An antibody Fv against a Treponema holo-[acyl-carrier-protein] synthase

The target, holo-[acyl-carrier-protein] synthase from Treponema: MVLGIGVDIVKVQRFNSWIQNRKLVERFFSAEEVKILDSKVGVAQSLAARFAAKEAFGKALGTGIRNFELKEVEVKKDSLGKPFLQVSGAAKKLCETVGVEKIHLSISHEKEYAVAFIVLETA

The starting Fv: VH: EVQLQQSGAELVKPGASVKLSCTASGFTSFNSAMHWVKQRPEQGLEWIGRIDLSDGEIKYDPKFQGKATITADTSSNAAYLQLSSLTSEDTAVYFCARRGKGPFYWGQGTLVTVSS VL: DIVLTQSPASLAVSLGQRATISCRASESINYGRFKQLHWYQQKPGQPPKLLIYRTSKLASGIPTRFSGSGSRTDFTLTINPVEADDVATYYCQQHQGFGLAFGGGTKLEIK

Predicted structure:
């Protein structure tokens, strides 16, 4: 059963100034995700895609970002390179309270925009 | 199909420890929290704590800190409840419970009797 | 912490009549549309059996004579008509963060 869906679109250029501000990135991204700043290419695009995923997750719950921090919603990759979400802290507490069984994530991007789509599923 | 299978009844002496098991099968949820619940004879239900089988994170009700130790073995999809320094107050049925397809599923319960 | 207070503690009802069991939460758990109060039936020697989830949704295989209602802090389980098989103790339950809160139970008997 679908508990909720969320979509978010983010301009990549928004993150051009973030690349030089590690403290700002650390505010919204997990320690593992902050390592993106060490990449040679696509840093702003990667940050934009992950930010869109975090925002879409909040929209799917219907609470926005209100009851958790965005760094608690980490975008990870599986062994095939496919992105998925892992939640911790207050975000995890909320998922357990609401009964979220599966979180489905799809990300698409081009030069100017990144978009993320989330489906929250229970039985 | 979803099942929670608990270990058999225990008869133990005061001051001893006991370790109970609960094995899950048929669950597909990434939200893998396994809960333990105590019920003394003719009494209500008391939450003890839970463990997330996916990452090992544990939370206890403060009332059971130091009494209960929850562990898991993710390779066998099992959770364990260890009770220490047993007293007559620990005589109860102990249930495991886990969210499945929406609602909670309960194990059959394990009776622990603490007697002379 | 949320405290669930059930009333009455025990209830005797004639066959064919209506039974009403109340559960009051000390504070509202409202995550938008997610109402997380559940009702269980427990017979001696058995684990709790889910009757109603998310306040008003009937669990699979449960007769339609069981119903749930309520909002915010006040919730009700209704059994109408009461049958002999309904002799049991009834519990309300909510999630509370990582934990579970339970009502004290209501024992239903036939007059």
């Amino acid at each position: 059963m679908v508990l909720g869906i969320g979509v978010d679109i983010v301009k990549v250029q928004r993150f051009n100034s973030w690349i030089q501000n590690r403290k700002l990135v650390e505010r919204f991204f997990s320690a593992e995700e902050v390592k993106i700043l060490d990449s040679k290419v696509g840093v702003a695009q990667s940050l934009a895609a992950r930010f869109a995923a975090k925002e879409a997750f909040g929209k799917a719950l219907g609470t926005g970002i209100r009851n958790f921090e965005l760094k608690e919603v980490e975008v990870k990759k599986d062994s095939l390179g496919k992105p998925f979400l892992q939640v911790s802290g207050a975000a995890k507490k909320l998922c357990e309270t609401v009964g979220v069984e599966k979180i489905h994530l799809s990300i698409s991007h081009e030069k100017e925009y990144a978009v993320a789509f989330i489906v929250l599923e229970t039985a | 199909e979803v099942q929670l299978q608990q270990s058999g009844a225990e008869l133990v002496k005061p001051g001893a420890s006991v370790k109970l098991s609960c094995t899950a099968s048929g669950f597909t949820s990434f939200n893998s929290a396994m809960h333990w619940v105590k019920q003394r004879p003719e009494q209500g239900l008391e939450w003890i704590g839970r463990i997330d089988l996916s990452d090992g994170e544990i939370k206890y009700d403060p009332k059971f800190q130091g009494k209960a130790t929850i562990t898991a073995d993710t390779s066998s999809n099992a959770a364990y409840l260890q009770l220490s320094s047993l007293t007559s107050e620990d005589t109860a049925v102990y249930f495991c419970a886990r969210r499945g397809k929406g609602p909670f599923y309960w194990g059959q319960g394990t009776l622990v009797t603490v007697s002379s | 912490d949320i405290v669930l207070t059930q009333s009455p503690a025990s209830l005797a009802v004639s066959l064919g009549q209506r039974a009403t069991i109340s559960c009051r939460a000390s504070e509202s758990i409202n995550y938008g549309r997610f109402k997380q109060l559940h009702w269980y039936q427990q017979k001696p020697g058995q684990p709790p059996k889910l009757l109603i989830y998310r306040t008003s949704k009937l669990a699979s295989g449960i007769p339609t004579r069981f119903s749930g209602s309520g909002s915010r802090t006040d919730f009700t389980l209704t059994i109408n008509p009461v049958e002999a098989d309904d002799v049991a103790t009834y519990y309300c339950q909510q999630h509370q963060g990582f934990g579970l809160a339970f009502g004290g139970g209501t024992k239903l008997e036939i007059k």

The site centres on a target helix that carries K92, K93, E96, T97 and V98, then turns through G99 and V100 into a strand at E101. At the start, heavy-chain CDR-H2 meets the charges of target K92 and E96, while heavy-chain F30 lies against the strand. The light-chain loops cover target T97 and V98 and reach across to target L3.

Numbering runs sequentially along each chain, with no antibody scheme applied. Nothing here is measured in a lab: structures and outcomes alike are computed. Each trial is built on the best design so far, the incumbent, and compared with it.

Trial 1 pairs R to L at heavy-chain position 99 with R to Y at light-chain position 33, and is predicted to bind far worse. In the incumbent both arginines hydrogen bond to target backbone, heavy-chain R99 at E96 and light-chain R33 at L3. Leucine has no side-chain donor, and tyrosine has a different reach and no charge. Losing these anchors may explain the drop, but the variant cannot be placed reliably on the target, and the two mutations cannot be judged separately.

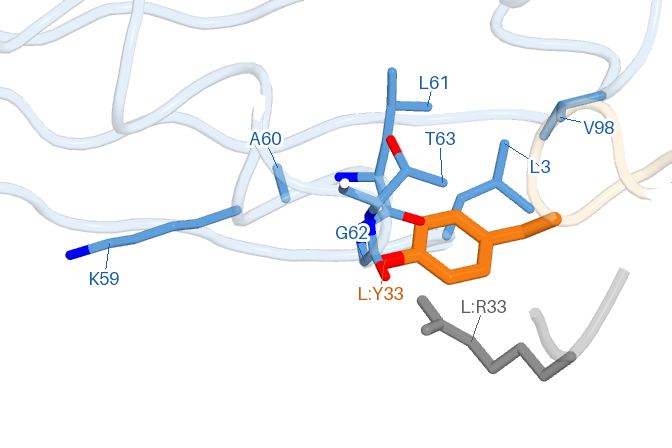
Light-chain R33Y near target L3, A60 and L61, with the variant laid onto the earlier pose, the old side chain gray, the new one orange and target residues blue. These views use one predicted model apiece and draw its polar contacts as dashes; the description keeps to bonds found in a majority of the models.

Trial 2, H to M at light-chain position 95, scores below the incumbent. The histidine rests against target T97 from CDR-L3. With methionine the placement of the Fv is uncertain, so there are no trustworthy contacts to explain the result.

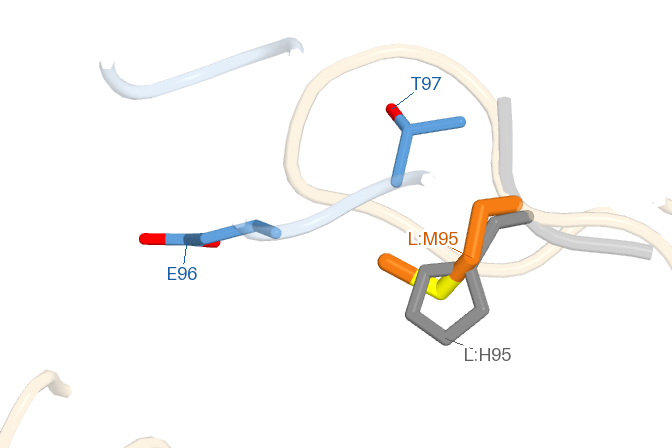
Light-chain H95M beside target E96 and T97.

Trial 3 combines T to S at heavy-chain position 28 with F to I at light-chain position 98, and is predicted to bind better. Heavy-chain position 28 only grazes the target strand, before and after. The light-chain phenylalanine lay across target K92, K93 and E96, and the smaller isoleucine keeps K93 and E96.

Around them, heavy-chain F30 gains target C95, heavy-chain A33 meets target E96, and heavy-chain S54 hydrogen bonds to target K92. That lysine loses its salt bridge to heavy-chain E57 but is also relieved of the nearby positive charge of heavy-chain R50. Removing the ring may let the helix settle against the heavy chain, though neither mutation is tested alone. Both are carried forward.

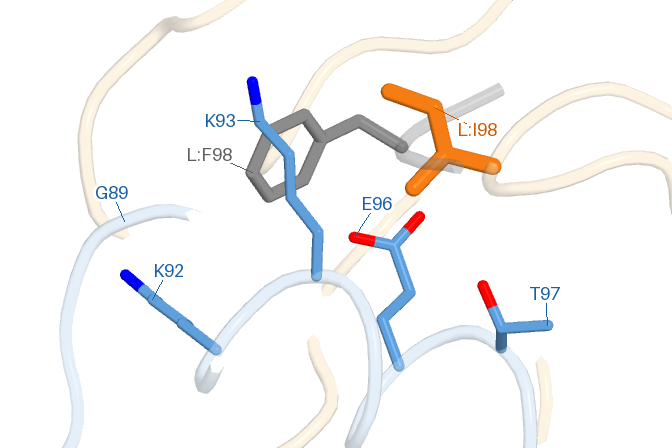
Light-chain F98I against target K92, K93, E96 and T97.

In trial 4, G to I at heavy-chain position 100 scores below the new incumbent. This CDR-H3 glycine only brushes target E101 and A123, and isoleucine makes no more than a glancing contact with E101. Heavy-chain K101 picks up target A123, but the contacts show no clear cause for the decline. A branched side chain may restrict a loop that needs glycine's freedom.

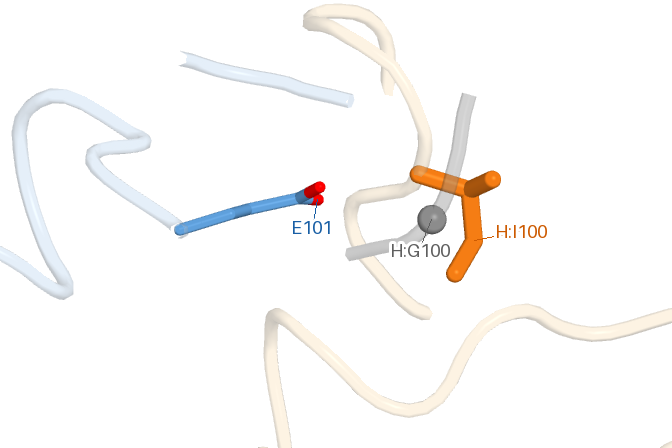
Heavy-chain G100I near target E101.

Trial 5 makes S to G at heavy-chain position 54 and Q to E at light-chain position 36, and the pair is predicted to bind worse. Glycine gives up the serine's hydrogen bond to target K92. The glutamate, like the glutamine, sits at the fringe of target T97 and V98, where its charge has no obvious partner. Light-chain R54 gains a hydrogen bond to the backbone of target V98, while heavy-chain R99 loses its bond to that of target E96. Either mutation could be responsible.

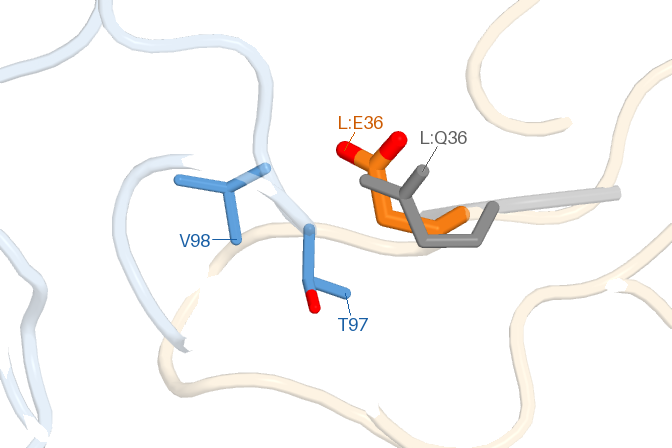
Light-chain Q36E beside target T97 and V98.

Trial 6 changes I to D at light-chain position 98 and scores far below the incumbent. The aspartate forms a salt bridge with target K93, but gives up the isoleucine's packing on target E96. The pose shifts, and despite some new contacts, light-chain G97 loses its backbone hydrogen bond to target T97, heavy-chain A33 leaves target E96, and heavy-chain D55 parts from target K92. The likely lesson is that this position needs to cover the aliphatic stems of the charged residues, which a short acid close to target E96 does poorly.

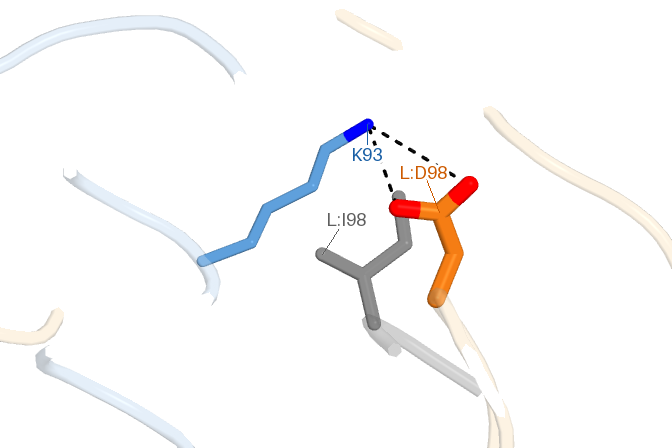
Light-chain I98D at target K93, with the old binder laid onto the new pose.

Trial 7 returns to H to M at light-chain position 95, which this time is predicted to bind better. Both residues lie against target T97, so the contacts do not account for the gain, although a flexible, nonpolar methionine may fit the threonine's methyl group more closely. The only difference from trial 2 is the pair of mutations adopted in trial 3, so the effect depends on the background. The methionine stays.

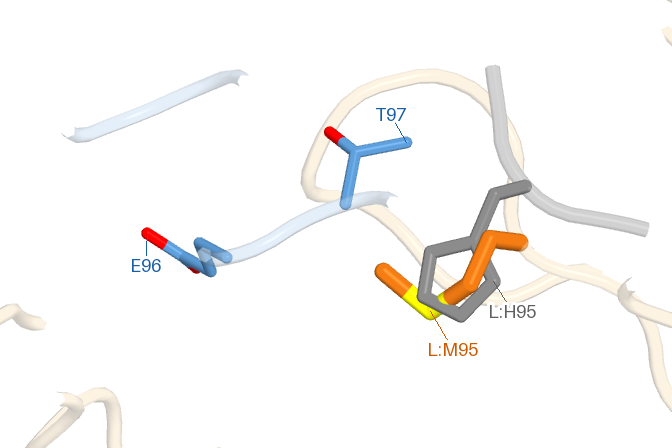
Light-chain H95M next to target E96 and T97.

With N to L at heavy-chain position 31, trial 8 scores above the incumbent. The asparagine packed only against target E96, whereas leucine spans target C95, E96 and E101, where the helix turns toward the strand. It probably extends the nonpolar patch begun by heavy-chain F30. Light-chain R54 gains a hydrogen bond to the backbone of target V98, and the salt bridge from heavy-chain D55 to target K92 proves dispensable. The leucine is carried forward.

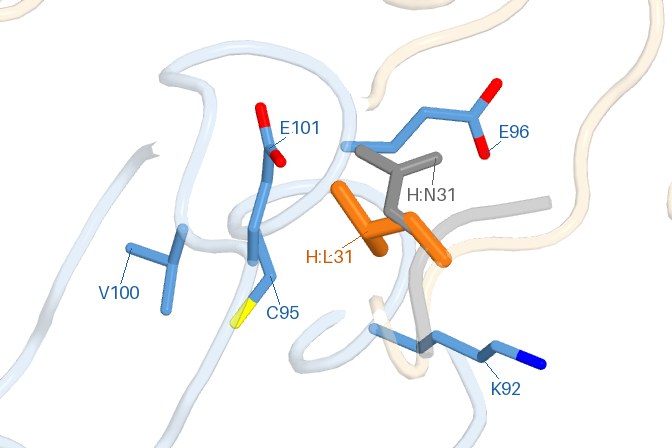
Heavy-chain N31L among target K92, C95, E96, V100 and E101.

Trial 9, F to R at heavy-chain position 30, is predicted to bind worse. The phenylalanine by now nestles among target V87, C95, V100, E101, K102 and I103, and its backbone hydrogen bonds to that of E101. Arginine retains only packing against E101. Heavy-chain L31 also slips off target C95, and light-chain Q36 and R54 lose their bonds to the backbone of target V98. A charged group seems a poor substitute for a ring in this largely hydrophobic pocket between helix and strand.

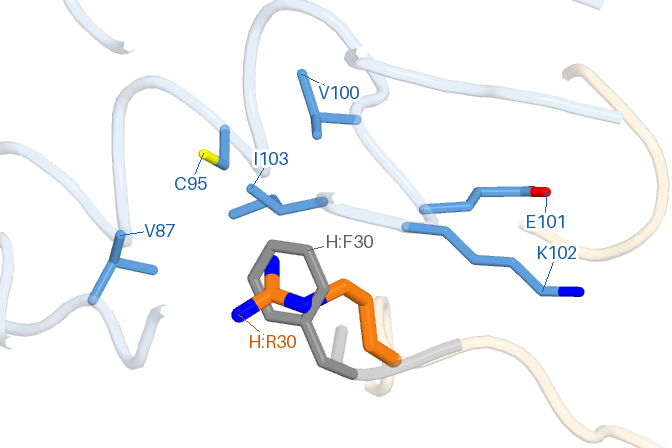
Heavy-chain F30R with target V87, C95, V100, E101, K102 and I103.

Trial 10 shortens E to D at heavy-chain position 57 and scores level with the incumbent. The glutamate at this stage forms a salt bridge with target K93, and aspartate does the same, presumably because the flexible lysine makes up the distance. The incumbent keeps its glutamate.

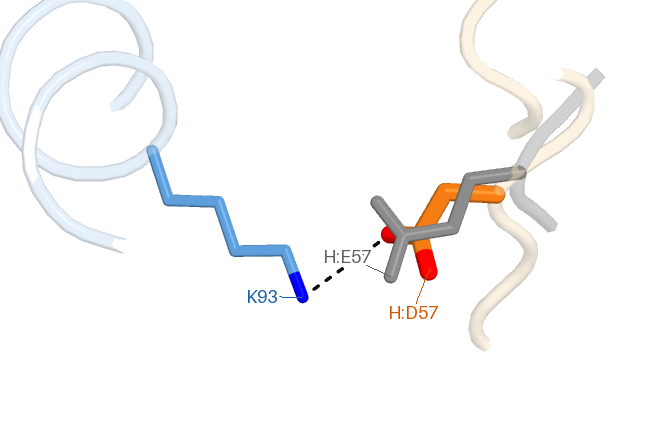
Heavy-chain E57D facing target K93.

Trial 11 makes two light-chain mutations, F to L at position 34 and K to G at position 57, with little change in predicted binding. Leucine holds on to target L3 and V98 but misses L61 and I65, which the ring reached. Glycine drops the lysine's contact with target M1, and light-chain Y53 takes it over. Light-chain R33 also loses its bonds to the backbone of target L3 and A60. This edge of the interface appears forgiving, unless the two mutations offset each other. Neither is kept.

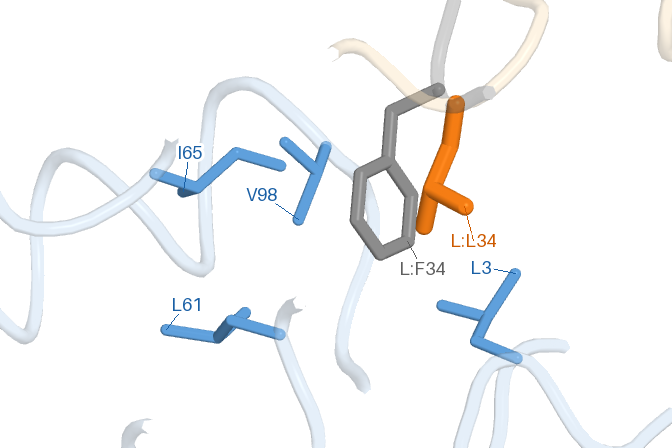
Light-chain F34L with target L3, L61, I65 and V98.

Trial 12, G to D at heavy-chain position 100, scores below the incumbent. Aspartate merely skims target E101. Heavy-chain K101 gains contacts with target E101 and A123, but heavy-chain R99 loses a hydrogen bond to the backbone of target T97, and light-chain Q36 loses one to that of target V98. Charge repulsion could contribute, yet neutral isoleucine also scored lower here, so the simpler inference is that the loop prefers glycine.

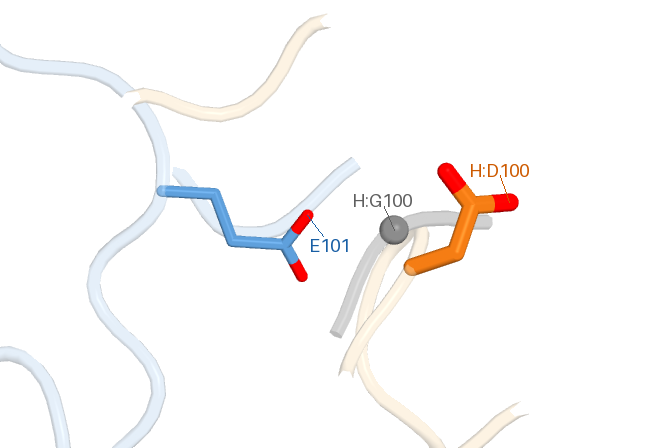
Heavy-chain G100D near target E101.

In trial 13, two heavy-chain mutations, D to G at position 52 and G to I at position 102, are predicted to bind far worse. The aspartate formed a salt bridge with target K92, though it also sat near the like charge of target E96. The original glycine lay at the margin of target E101 and A123. Neither replacement makes steady contact. Heavy-chain D55 takes up target K92, but heavy-chain F30 pulls away from target V87, C95 and V100. The lost charge pair, a stiffer CDR-H3 or both could be unseating the ring.

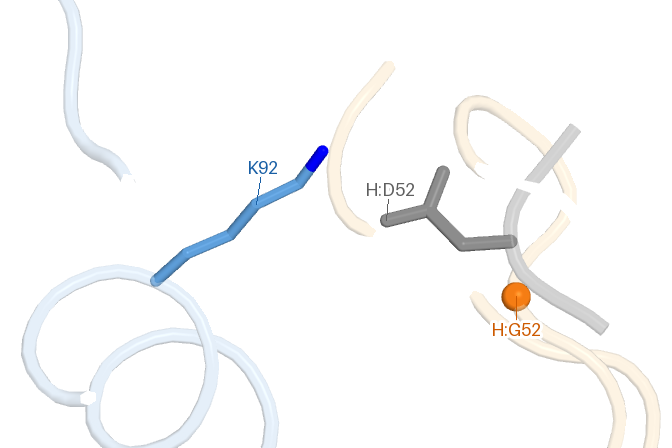
Heavy-chain D52G beside target K92.

Trial 14 tries S to D at heavy-chain position 54 and scores about the same as the incumbent. The hydrogen bond to target K92 becomes a salt bridge, and light-chain F34 loses touch with target I65. Since heavy-chain D52 already pairs with that lysine, another acid may have little to add. The serine remains.

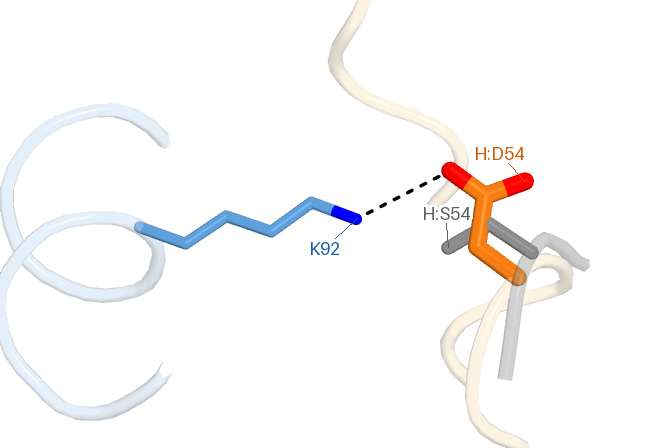
Heavy-chain S54D facing target K92.

Trial 15, Q to P at light-chain position 36, leaves predicted binding essentially unchanged. The glutamine lay against target V98 and hydrogen bonded to its backbone. Proline has no lasting contact, and the bond from light-chain R54 to the same residue goes too. These bonds seem to contribute little, but with no gain the incumbent stands.

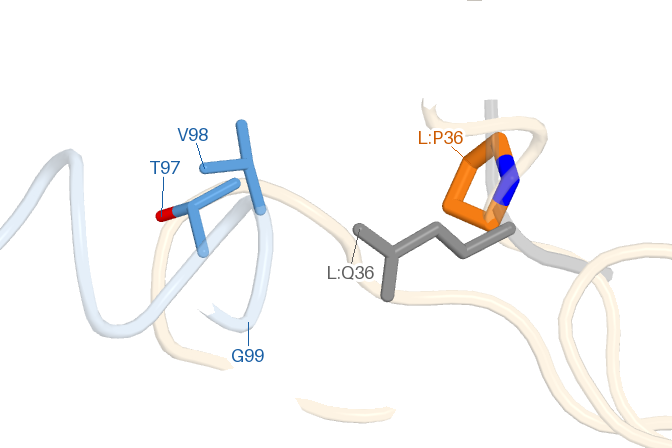
Light-chain Q36P near target T97, V98 and G99.

Trial 16 combines L to M at heavy-chain position 31 with Y to D at light-chain position 31, and scores far below the incumbent. Methionine keeps target C95 and E96 but loses E101. The tyrosine covered target T97 and V98, and aspartate leaves both. New hydrogen bonds appear at the margins, while heavy-chain S29 loses its packing on target E101 and heavy-chain F30 loses target C95 and K102. Trading an aromatic ring for a charge over a mostly nonpolar surface looks the more damaging change, but the pairing leaves that unproven.

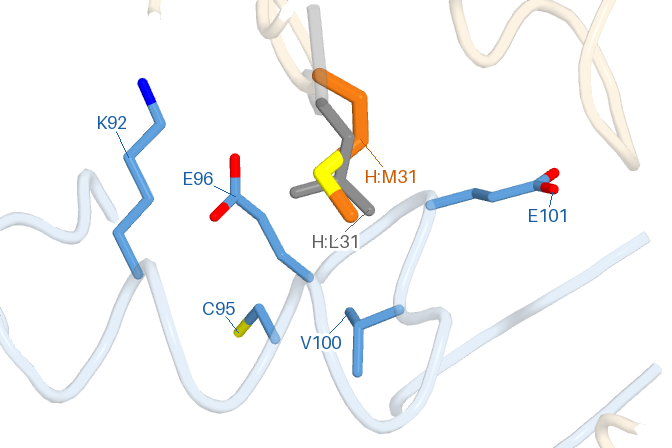
Heavy-chain L31M among target K92, C95, E96, V100 and E101.

The best design is the one from trial 8, carrying heavy-chain T28S and N31L with light-chain H95M and F98I. It is predicted to bind far better than the start, and its interface is modelled with confidence.

Its sequence: VH: EVQLQQSGAELVKPGASVKLSCTASGFSSFLSAMHWVKQRPEQGLEWIGRIDLSDGEIKYDPKFQGKATITADTSSNAAYLQLSSLTSEDTAVYFCARRGKGPFYWGQGTLVTVSS VL: DIVLTQSPASLAVSLGQRATISCRASESINYGRFKQLHWYQQKPGQPPKLLIYRTSKLASGIPTRFSGSGSRTDFTLTINPVEADDVATYYCQQMQGIGLAFGGGTKLEIK

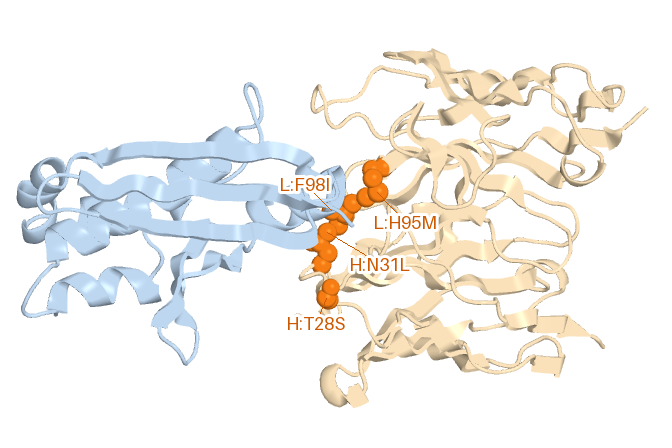
The whole final complex, with the target pale blue, the binder pale orange and side chains that differ from the start as orange spheres.

For this target, the predictions favor nonpolar packing around the end of the helix. They call for a large hydrophobic residue such as F at heavy-chain position 30, in the pocket lined by target V87, C95, V100 and I103, with L beside it at heavy-chain position 31. Over target K93, E96 and T97 they favor I at light-chain position 98 and, in that background, M at light-chain position 95. Light-chain Y31, heavy-chain R99 and heavy-chain D52 look worth keeping, to cover target T97 and V98, bond to the helix backbone and pair with target K92, though each was changed only alongside another mutation.

The rim is more permissive in the predictions. Either acid serves at heavy-chain position 57, S or D serves at heavy-chain position 54, and light-chain positions 34, 36 and 57 tolerate some loss of contact. The changes to avoid are a charged residue at heavy-chain position 30 or light-chain position 98, even one that makes a salt bridge, and replacement of the glycine at heavy-chain position 100.